One arginine on this target, an organic solvent tolerance-like N-terminal domain-containing protein from a Planctomycetaceae bacterium, meets its binder in several ways at once. It pairs with an acid, hydrogen-bonds to backbone and lies against an aromatic ring. The binder is a helical minibinder of 67 residues. Every structure and outcome we discuss is computed, and none comes from a binding measurement.

Here is the target: MSRLNAFFMLAVLSIASSARGDDFIPAELAAARAGEKATIEMRVESSRLLADRAEPVCFLNSQKNYRDSRNFTVVIFSKALKKFAEHGIENPAEYYAEKNLRVTGEIGLRQGNPQMIVEYPGQIEVVKVDEAE

And here is the starting binder: QSAFNRVFELFFKGKKEEVKKNIDYFAEKFTFQDYEDFLSAKSYIDEEEIKIMDEIIKKAKKIKKNQ

Co-folded model of the target and the binder:
């Protein structure tokens, strides 16, 4: 089922659809798709857990410099971090570092850069090498 | 949930206006820990959001003085 760009002008255009077979796109192209639900492909080039605080927050970035204009950020707030811990992932910043991911959810924009606020571990898939030994 | 952490999440969700509508609420709940958490996260929020935080902090200090 597609997301309707027609929610404004072409709402009657019934070009629509479901979360299955979601588009997946490279992280550097995510900004053009803000507002859409999609699967983003990224490598975690940098990550940080802000832990020395009342409620931790985790950032996973597709660029070494999170202010890079090509950066895509996965944001995991403390409520979701508890779910990751229950799933066996105590520190997502360490766990996902340097891994290739597919992350599914709504693409947002913050300060001109695309992001995705992730609320549960099932939104993140670690991509494995097809040619494993 | 801490006052600052709630505000921080609202900023990331694009809900600055909800924070602005509730400045008195957040100021009343705002603790010294919230201030330290704000300072540690300051690089992750924009100039307008910093101004909103300054307003919350100013009101929080005023509430404390009027105790």
């Amino acid at each position: 089922m597609s997301r309707l760009n027609a929610f404004f002008m072409l709402a009657v255009l019934s070009i629509a659809s479901s979360a299955r077979g979601d588009d997946f796109i490279p992280a550097e192209l995510a900004a053009a798709r803000a507002g859409e639900k999609a699967t983003i492909e990224m490598r975690v080039e940098s990550s940080r857990l802000l832990a020395d605080r009342a409620e931790p927050v985790c950032f996973l970035n597709s660029q070494k410099n999170y202010r890079d204009s090509r950066n895509f950020t996965v944001v995991i707030f403390s409520k979701a971090l508890k779910k990751f811990a229950e799933h066996g992932i105590e520190n997502p910043a360490e766990y996902y570092a340097e891994k290739n991911l597919r992350v599914t959810g709504e693409i947002g924009l913050r300060q001109g850069n695309p992001q995705m606020i992730v609320e549960y571990p099932g939104q993140i898939e670690v991509v494995k090498v097809d040619e494993a030994e | 949930q801490s006052a600052f952490n709630r505000v921080f999440e609202l900023f990331f969700k694009g809900k600055k206006e909800e924070v602005k509508k509730n400045i008195d609420y957040f100021a009343e709940k705002f603790t010294f820990q919230d201030y330290e958490d704000f300072l540690s996260a300051k690089s992750y929020i924009d100039e307008e959001e910093i101004k909103i935080m300054d307003e919350i902090i100013k009101k929080a200090k005023k509430i404390k003085k009027n105790q």

That arginine is the target's Arg110, and beside it lies a hydrophobic patch formed by Phe59, Val75 and Phe77. The binder covers the patch with Phe8 and Phe12 from helix 1 and Tyr44 from helix 3, while its Glu49 supplies the acid. Nearby, a target loop carrying Arg53, Ala54 and Glu55 meets the binder's N-terminal end and helix 3. Each trial mutates the best design so far, which we call the incumbent.

We begin with S2T, in the binder's opening loop, and it scores above the starting design. Serine makes a backbone hydrogen bond to the target's Glu55. Threonine keeps that bond and also rests against Glu55, so its extra methyl group probably improves the fit. The Thr2 design becomes the incumbent.

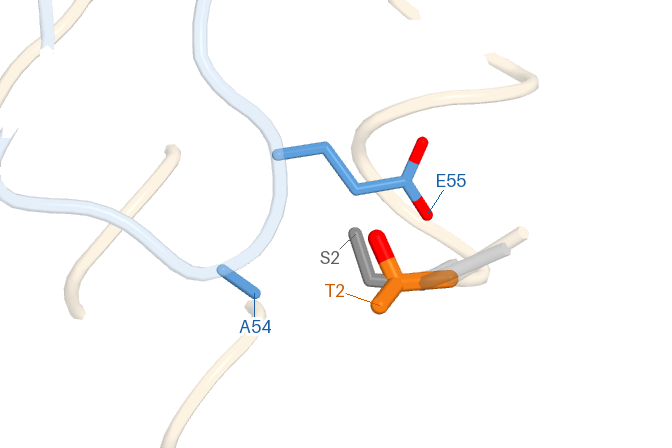
S2T beside the target's Ala54 and Glu55, with the old side chain gray, the new one orange and target residues blue. Dashes in these pictures mark polar contacts in a single prediction; only those that persist from model to model count as bonds in the text.

Trial 2, S40A in helix 3, is a predicted loss. In the incumbent, Ser40 hydrogen-bonds to the target's Arg53. Alanine has no hydroxyl and finds no lasting contact, and the backbone bond from binder Asp37 to Arg53 goes too. The serine may hold the arginine in place for its neighbor, and we keep it.

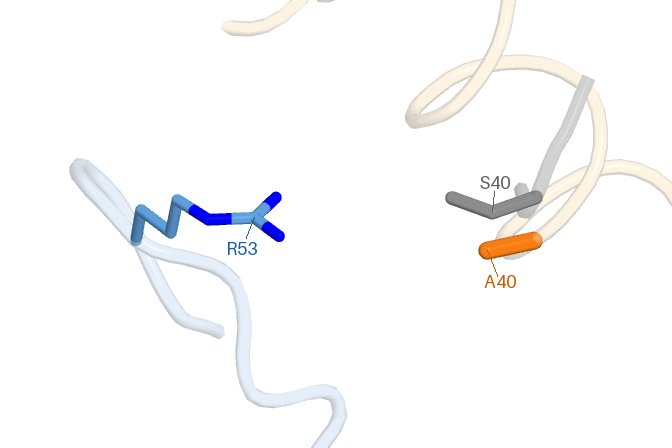
S40A next to the target's Arg53.

Trial 3 makes E9D in helix 1 and scores far below the incumbent. Glu9 lies against the target's Phe77, although it also comes near the like charge of Glu55. With aspartate, the binder can no longer be placed reliably. Perhaps shortening the side chain gives up the packing while keeping the awkward charge.

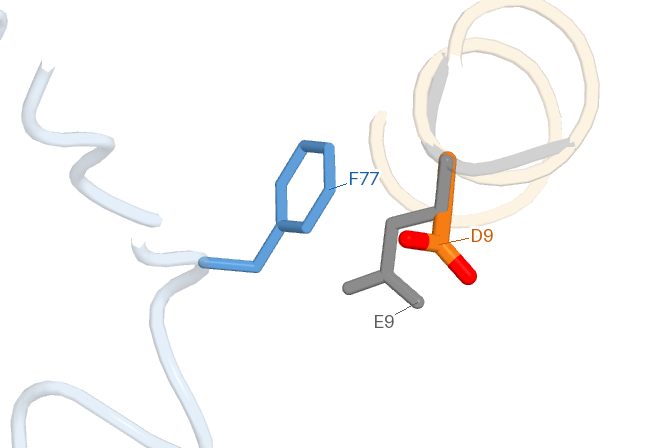
E9D laid onto the earlier design's pose, near the target's Phe77.

Trial 4 combines Q1R, F12W and D37W, for a large predicted loss. In the incumbent, Gln1 only grazes the target's Glu55, but Phe12 sits on the hydrophobic patch and Asp37 bonds to the target's Arg53 and Ala54. The variant has no dependable binding arrangement. Bulky tryptophans could disturb either spot, but this trial cannot separate the mutations.

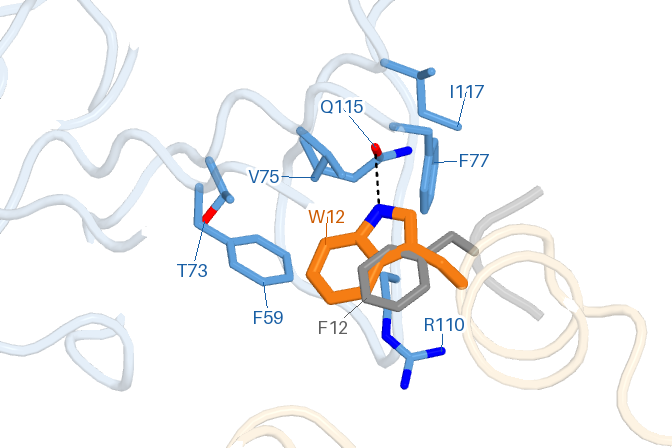
The F12W mutation of trial 4 among target residues including Phe59, Val75, Phe77 and Arg110.

With S43M in helix 3, trial 5 scores about level with the incumbent. Serine's backbone hydrogen bond to the target's Arg67 gives way to methionine lying against the target's Tyr66. This looks like an even trade of a polar contact for a nonpolar one, and the incumbent stays.

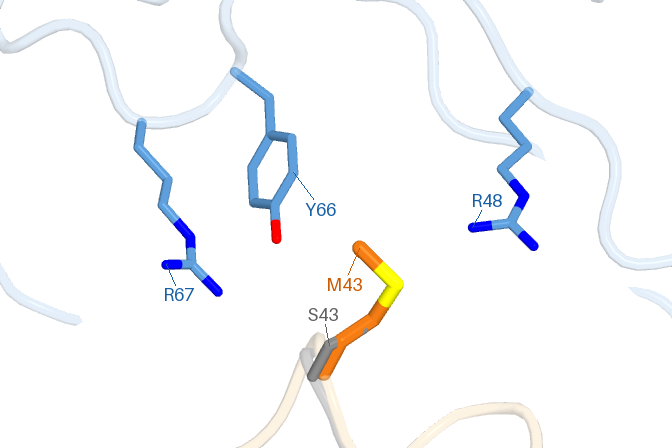
S43M with the target's Arg48, Tyr66 and Arg67.

Trial 6 is F12W alone, and it is computed to be strongly unfavorable. Tryptophan keeps phenylalanine's packing partners, reaches the target's Thr73 and Ile117, and hydrogen-bonds to Gln115 where there was a backbone bond. Binder Lys13 also settles against Ile117. These contacts don't explain the loss, though the larger ring may strain the fit. Touching more of the target need not make a better design.

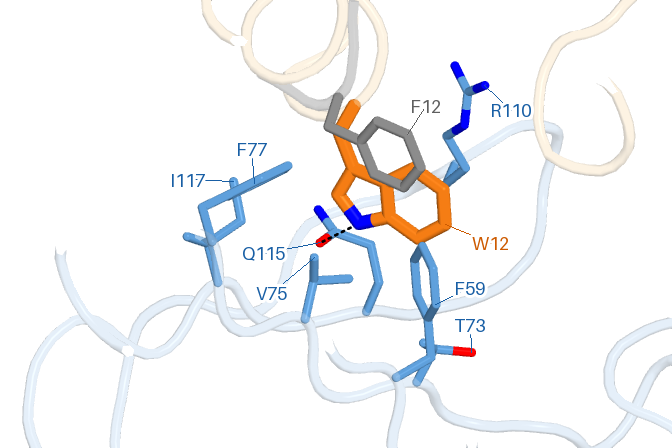
F12W amid the target's Phe59, Thr73, Val75, Phe77, Arg110, Gln115 and Ile117.

In trial 7, D37G in helix 3 brings a large predicted loss. Asp37 lies along the target's Arg53, makes a backbone hydrogen bond to it and bonds to the backbone of Ala54. Glycine hardly reaches Arg53, and the binder also loses the Ser40 bond and the Thr2 packing. Glycine may loosen the helix as well as the hold on this target loop.

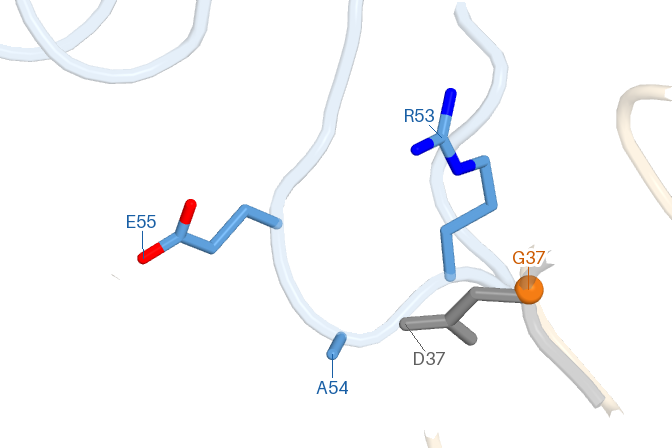
D37G against the target's Arg53, Ala54 and Glu55.

Trial 8 brings together T2I, E9N and S40G, and it scores far below the incumbent. The original residues contact the target's Glu55, Phe77 and Arg53, respectively, while the variant's position is too uncertain to read contacts from. Removing the Ser40 hydroxyl and shortening Glu9 both echo earlier losses, but we cannot assign the blame.

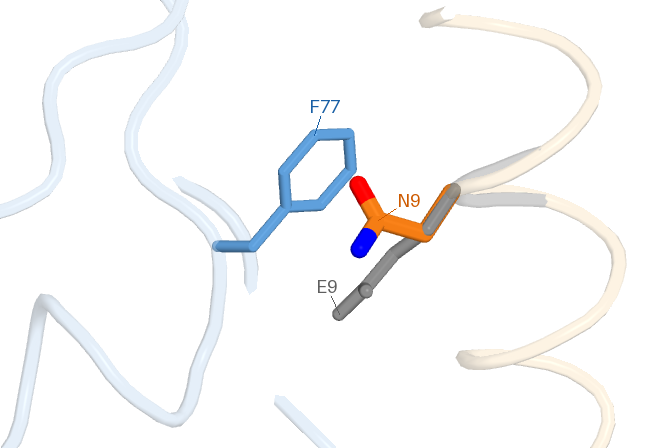
E9N near the target's Phe77, with the variant overlaid on the earlier design's pose.

Trial 9, K13F in helix 1, is computed to be highly unfavorable. Lys13 only brushes the target's Ile117, and you might expect a hydrophobic ring to suit such a neighbor. Yet the prediction finds no convincing placement for the binder. So faint a starting contact does not tell us why.

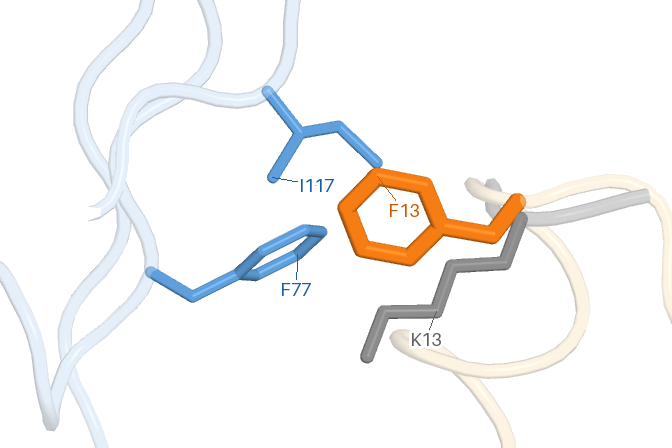
K13F laid onto the earlier design's pose, beside the target's Phe77 and Ile117.

F12R, Y44W and E49W arrive together in trial 10, and the predicted loss is large. Each replaced residue contacts the target's Arg110, and Tyr44 also covers its Leu50, Phe59 and Tyr66. No reliable complex emerges. Putting a positive charge near Arg110 while removing its acidic partner is a plausible cause, although the added bulk could matter too.

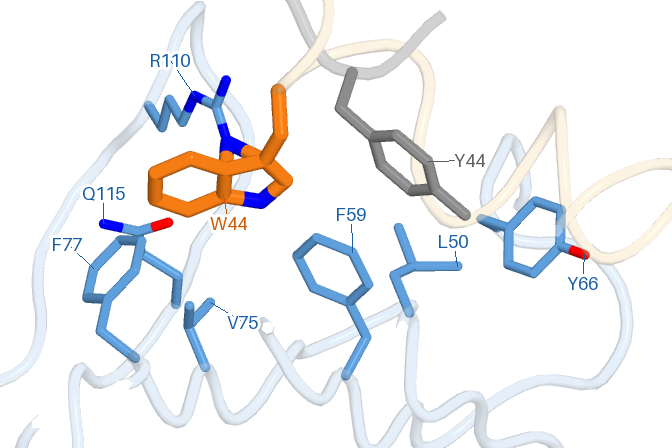
Y44W with target residues including Leu50, Phe59, Tyr66 and Arg110.

Trial 11, with F8Y, E9L and E49D, also scores far below the incumbent, and its binding geometry is unresolved. It adds a hydroxyl to a ring that sits on the target's Val57, Phe59 and Phe77, removes a charge beside Phe77, and shortens the acid that reaches Arg110. Any of these could contribute.

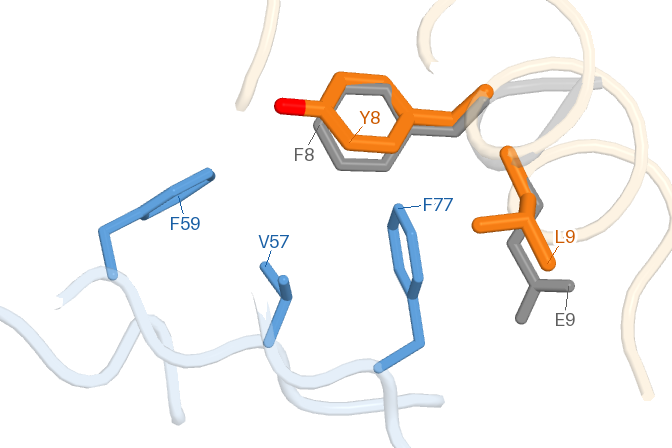
F8Y and E9L on the earlier design's pose, with the target's Val57, Phe59 and Phe77.

Trial 12 makes S43E in helix 3, for a predicted gain. Where serine offers a backbone bond to the target's Arg67, glutamate forms a salt bridge with Arg48 and a hydrogen bond to Tyr66. Recall that methionine also reaches Tyr66 without improving matters, which suggests that the carboxylate counts for more than length alone. Glu43 joins Thr2 in the incumbent.

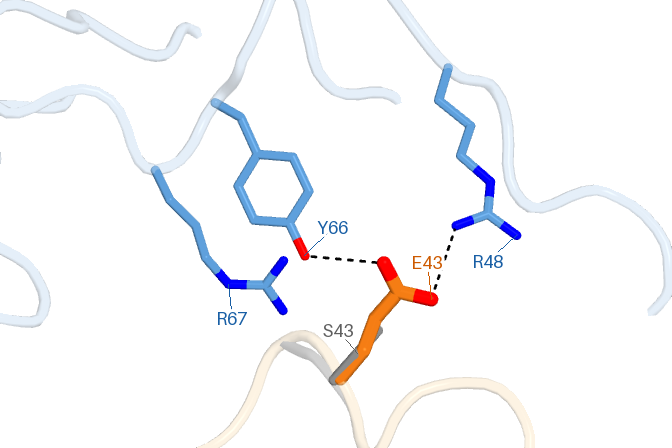
S43E with the target's Arg48, Tyr66 and Arg67.

In trial 13, the combination of F11L, K13Q and E49L is computed to be very unfavorable. In the incumbent, Phe11 bonds through its backbone to the target's Arg110, Lys13 skims Ile117, and Glu49 pairs with Arg110. The variant cannot be positioned with confidence. Leucine cannot form that salt bridge, which makes E49L a suspect, though it is not tested alone.

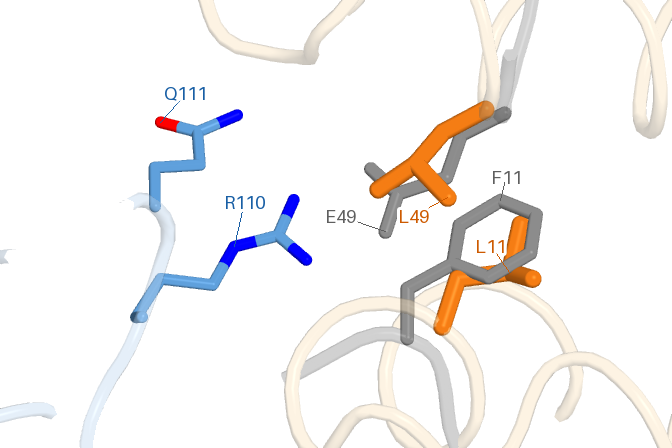
E49L and F11L overlaid on the earlier design's pose, near the target's Arg110 and Gln111.

Trial 14 combines N5G in helix 1 with I45L and D46N in the loop after helix 3, and it scores above the incumbent. Glycine gives up asparagine's hydrogen bond to the target's Glu55, but binder Gln1 now makes one. Binder Phe8 gains packing against the target's Phe59, while Gln33 leaves the target's Ala54. Positions 45 and 46 remain at the fringe, near the target's Gln111. A smaller residue 5 may let helix 1 settle differently, but the credit belongs to the set, and all three mutations carry forward.

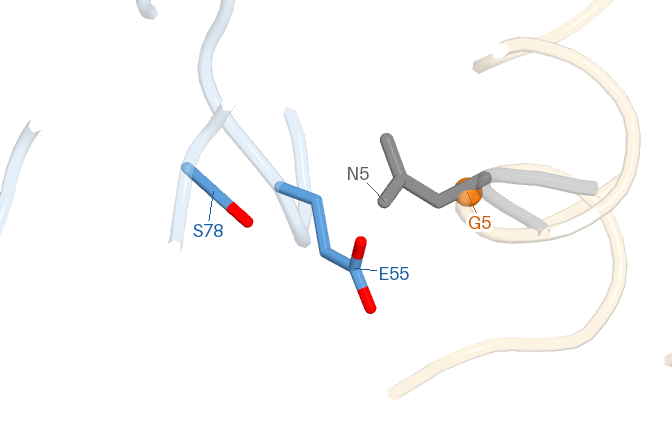
N5G near the target's Glu55 and Ser78.

Trial 15, F11D in helix 1, leaves the prediction essentially unchanged. A backbone hydrogen bond to the target's Arg110 is replaced by a salt bridge, while binder Phe8 loses its contact with the target's Phe77. The new charge pair and the lost packing may cancel, and the incumbent keeps Phe11.

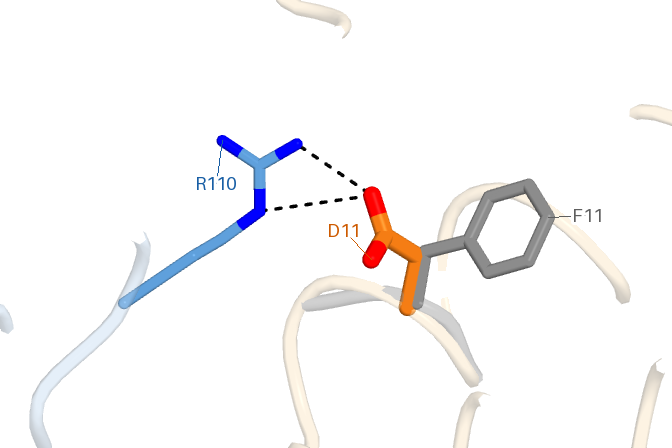
F11D beside the target's Arg110.

S40Q, in trial 16, scores below the incumbent. Glutamine can make hydrogen bonds, but here it only grazes the target's Asp52 and Arg53, and serine's bond to Arg53 disappears. Taken with the alanine result, this suggests that the position needs a polar group at just the reach serine provides.

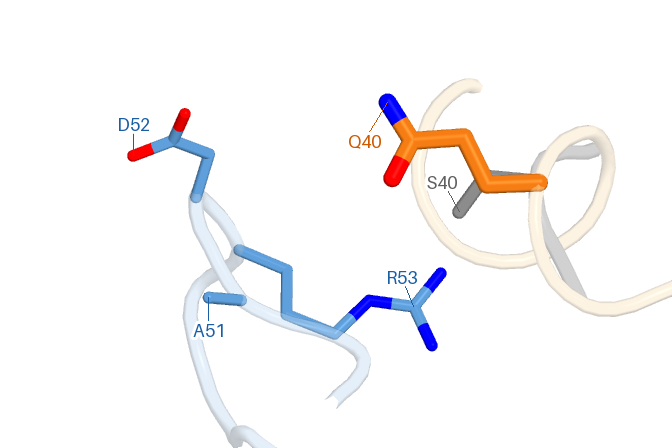
S40Q alongside the target's Ala51, Asp52 and Arg53.

Trial 17 makes F4Y, near the binder's N-terminus, and is computed to be unfavorable. Either ring makes only glancing contact with the target's Arg53, so the contacts leave the cost of the added hydroxyl unexplained. Phe4 stays.

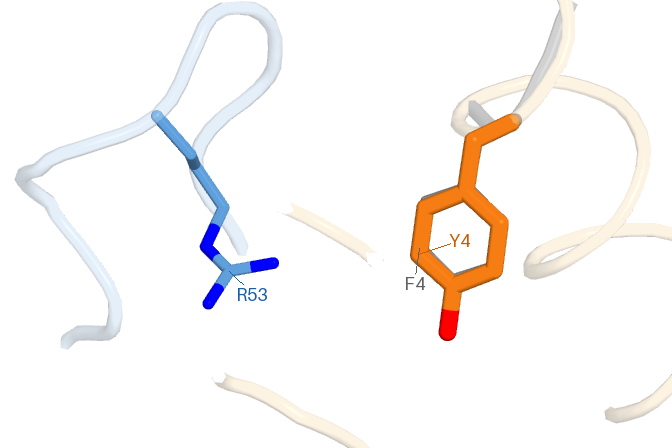
F4Y near the target's Arg53.

In trial 18, F8M in helix 1 gives a large predicted loss. Phenylalanine spreads across the target's Val57, Phe59 and Phe77, which methionine scarcely meets. The binder also loses the Gln1 bond to the target's Glu55, along with the Asp37 and Ser40 bonds to Arg53. The flat, rigid ring seems to help seat the wider interface.

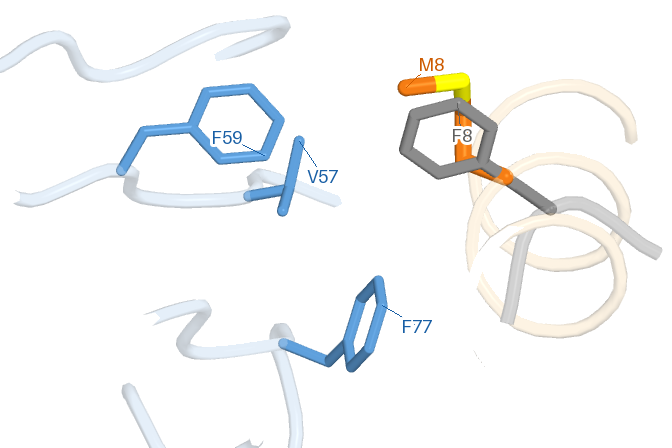
F8M over the target's Val57, Phe59 and Phe77.

Trial 19 puts F8N at the same position and scores below the incumbent. Asparagine only brushes the target's Val57 and Phe77, and binder Asp37 again loses its backbone bond to Arg53. The loss is smaller than with methionine, perhaps because binder Gln33 regains the target's Ala54 and Tyr44 adds a backbone bond to the target's Gln111. Hydrophobicity alone cannot explain that order, but both replacements lack the ring, and neither is kept.

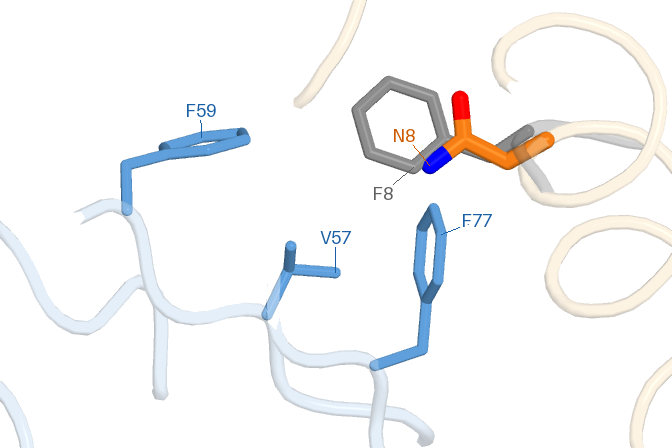
F8N over the target's Val57, Phe59 and Phe77.

The best design overall is therefore the one from trial 14, carrying S2T, N5G, S43E, I45L and D46N. It scores far above the start, and its interface is predicted with confidence.

Here is its sequence: QTAFGRVFELFFKGKKEEVKKNIDYFAEKFTFQDYEDFLSAKEYLNEEEIKIMDEIIKKAKKIKKNQ

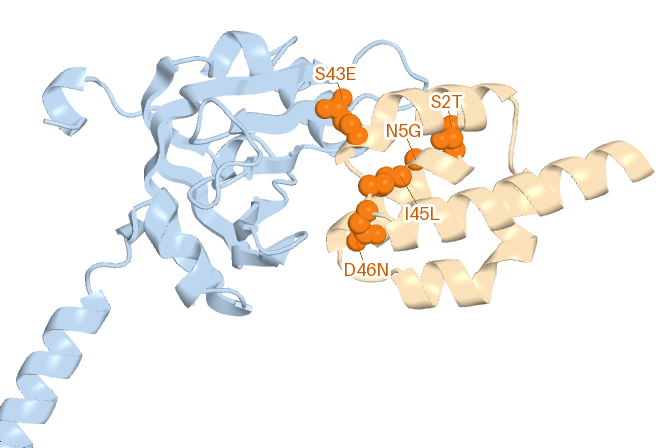
The final complex, with the target pale blue, the binder pale orange and side chains that differ from the start as orange spheres.

So what does this target want from a binder? On its hydrophobic patch, the predictions favor phenylalanines at binder positions 8 and 12, with Tyr44 lying alongside on the target's Leu50, Phe59 and Tyr66. Shape appears to matter, since methionine or asparagine at 8 and tryptophan at 12 are all predicted losses.

Around the patch, the predictions favor acidic and small polar partners for the target's arginines: Asp37 and Ser40 for Arg53, and Glu43 for Arg48. The best design also keeps Glu49 against the target's Arg110, though Glu49 and Tyr44 are only mutated in combinations, so their individual worth is less certain. At the edge, threonine at position 2 is preferred to serine beside the target's Glu55.

The predictions argue against shortening Glu9, removing the Asp37 side chain, trading Ser40 for alanine or glutamine, and placing phenylalanine at 13 or tyrosine at 4. What they favor is a closely fitted aromatic center, bordered by polar side chains whose charge and reach match the target residues they face.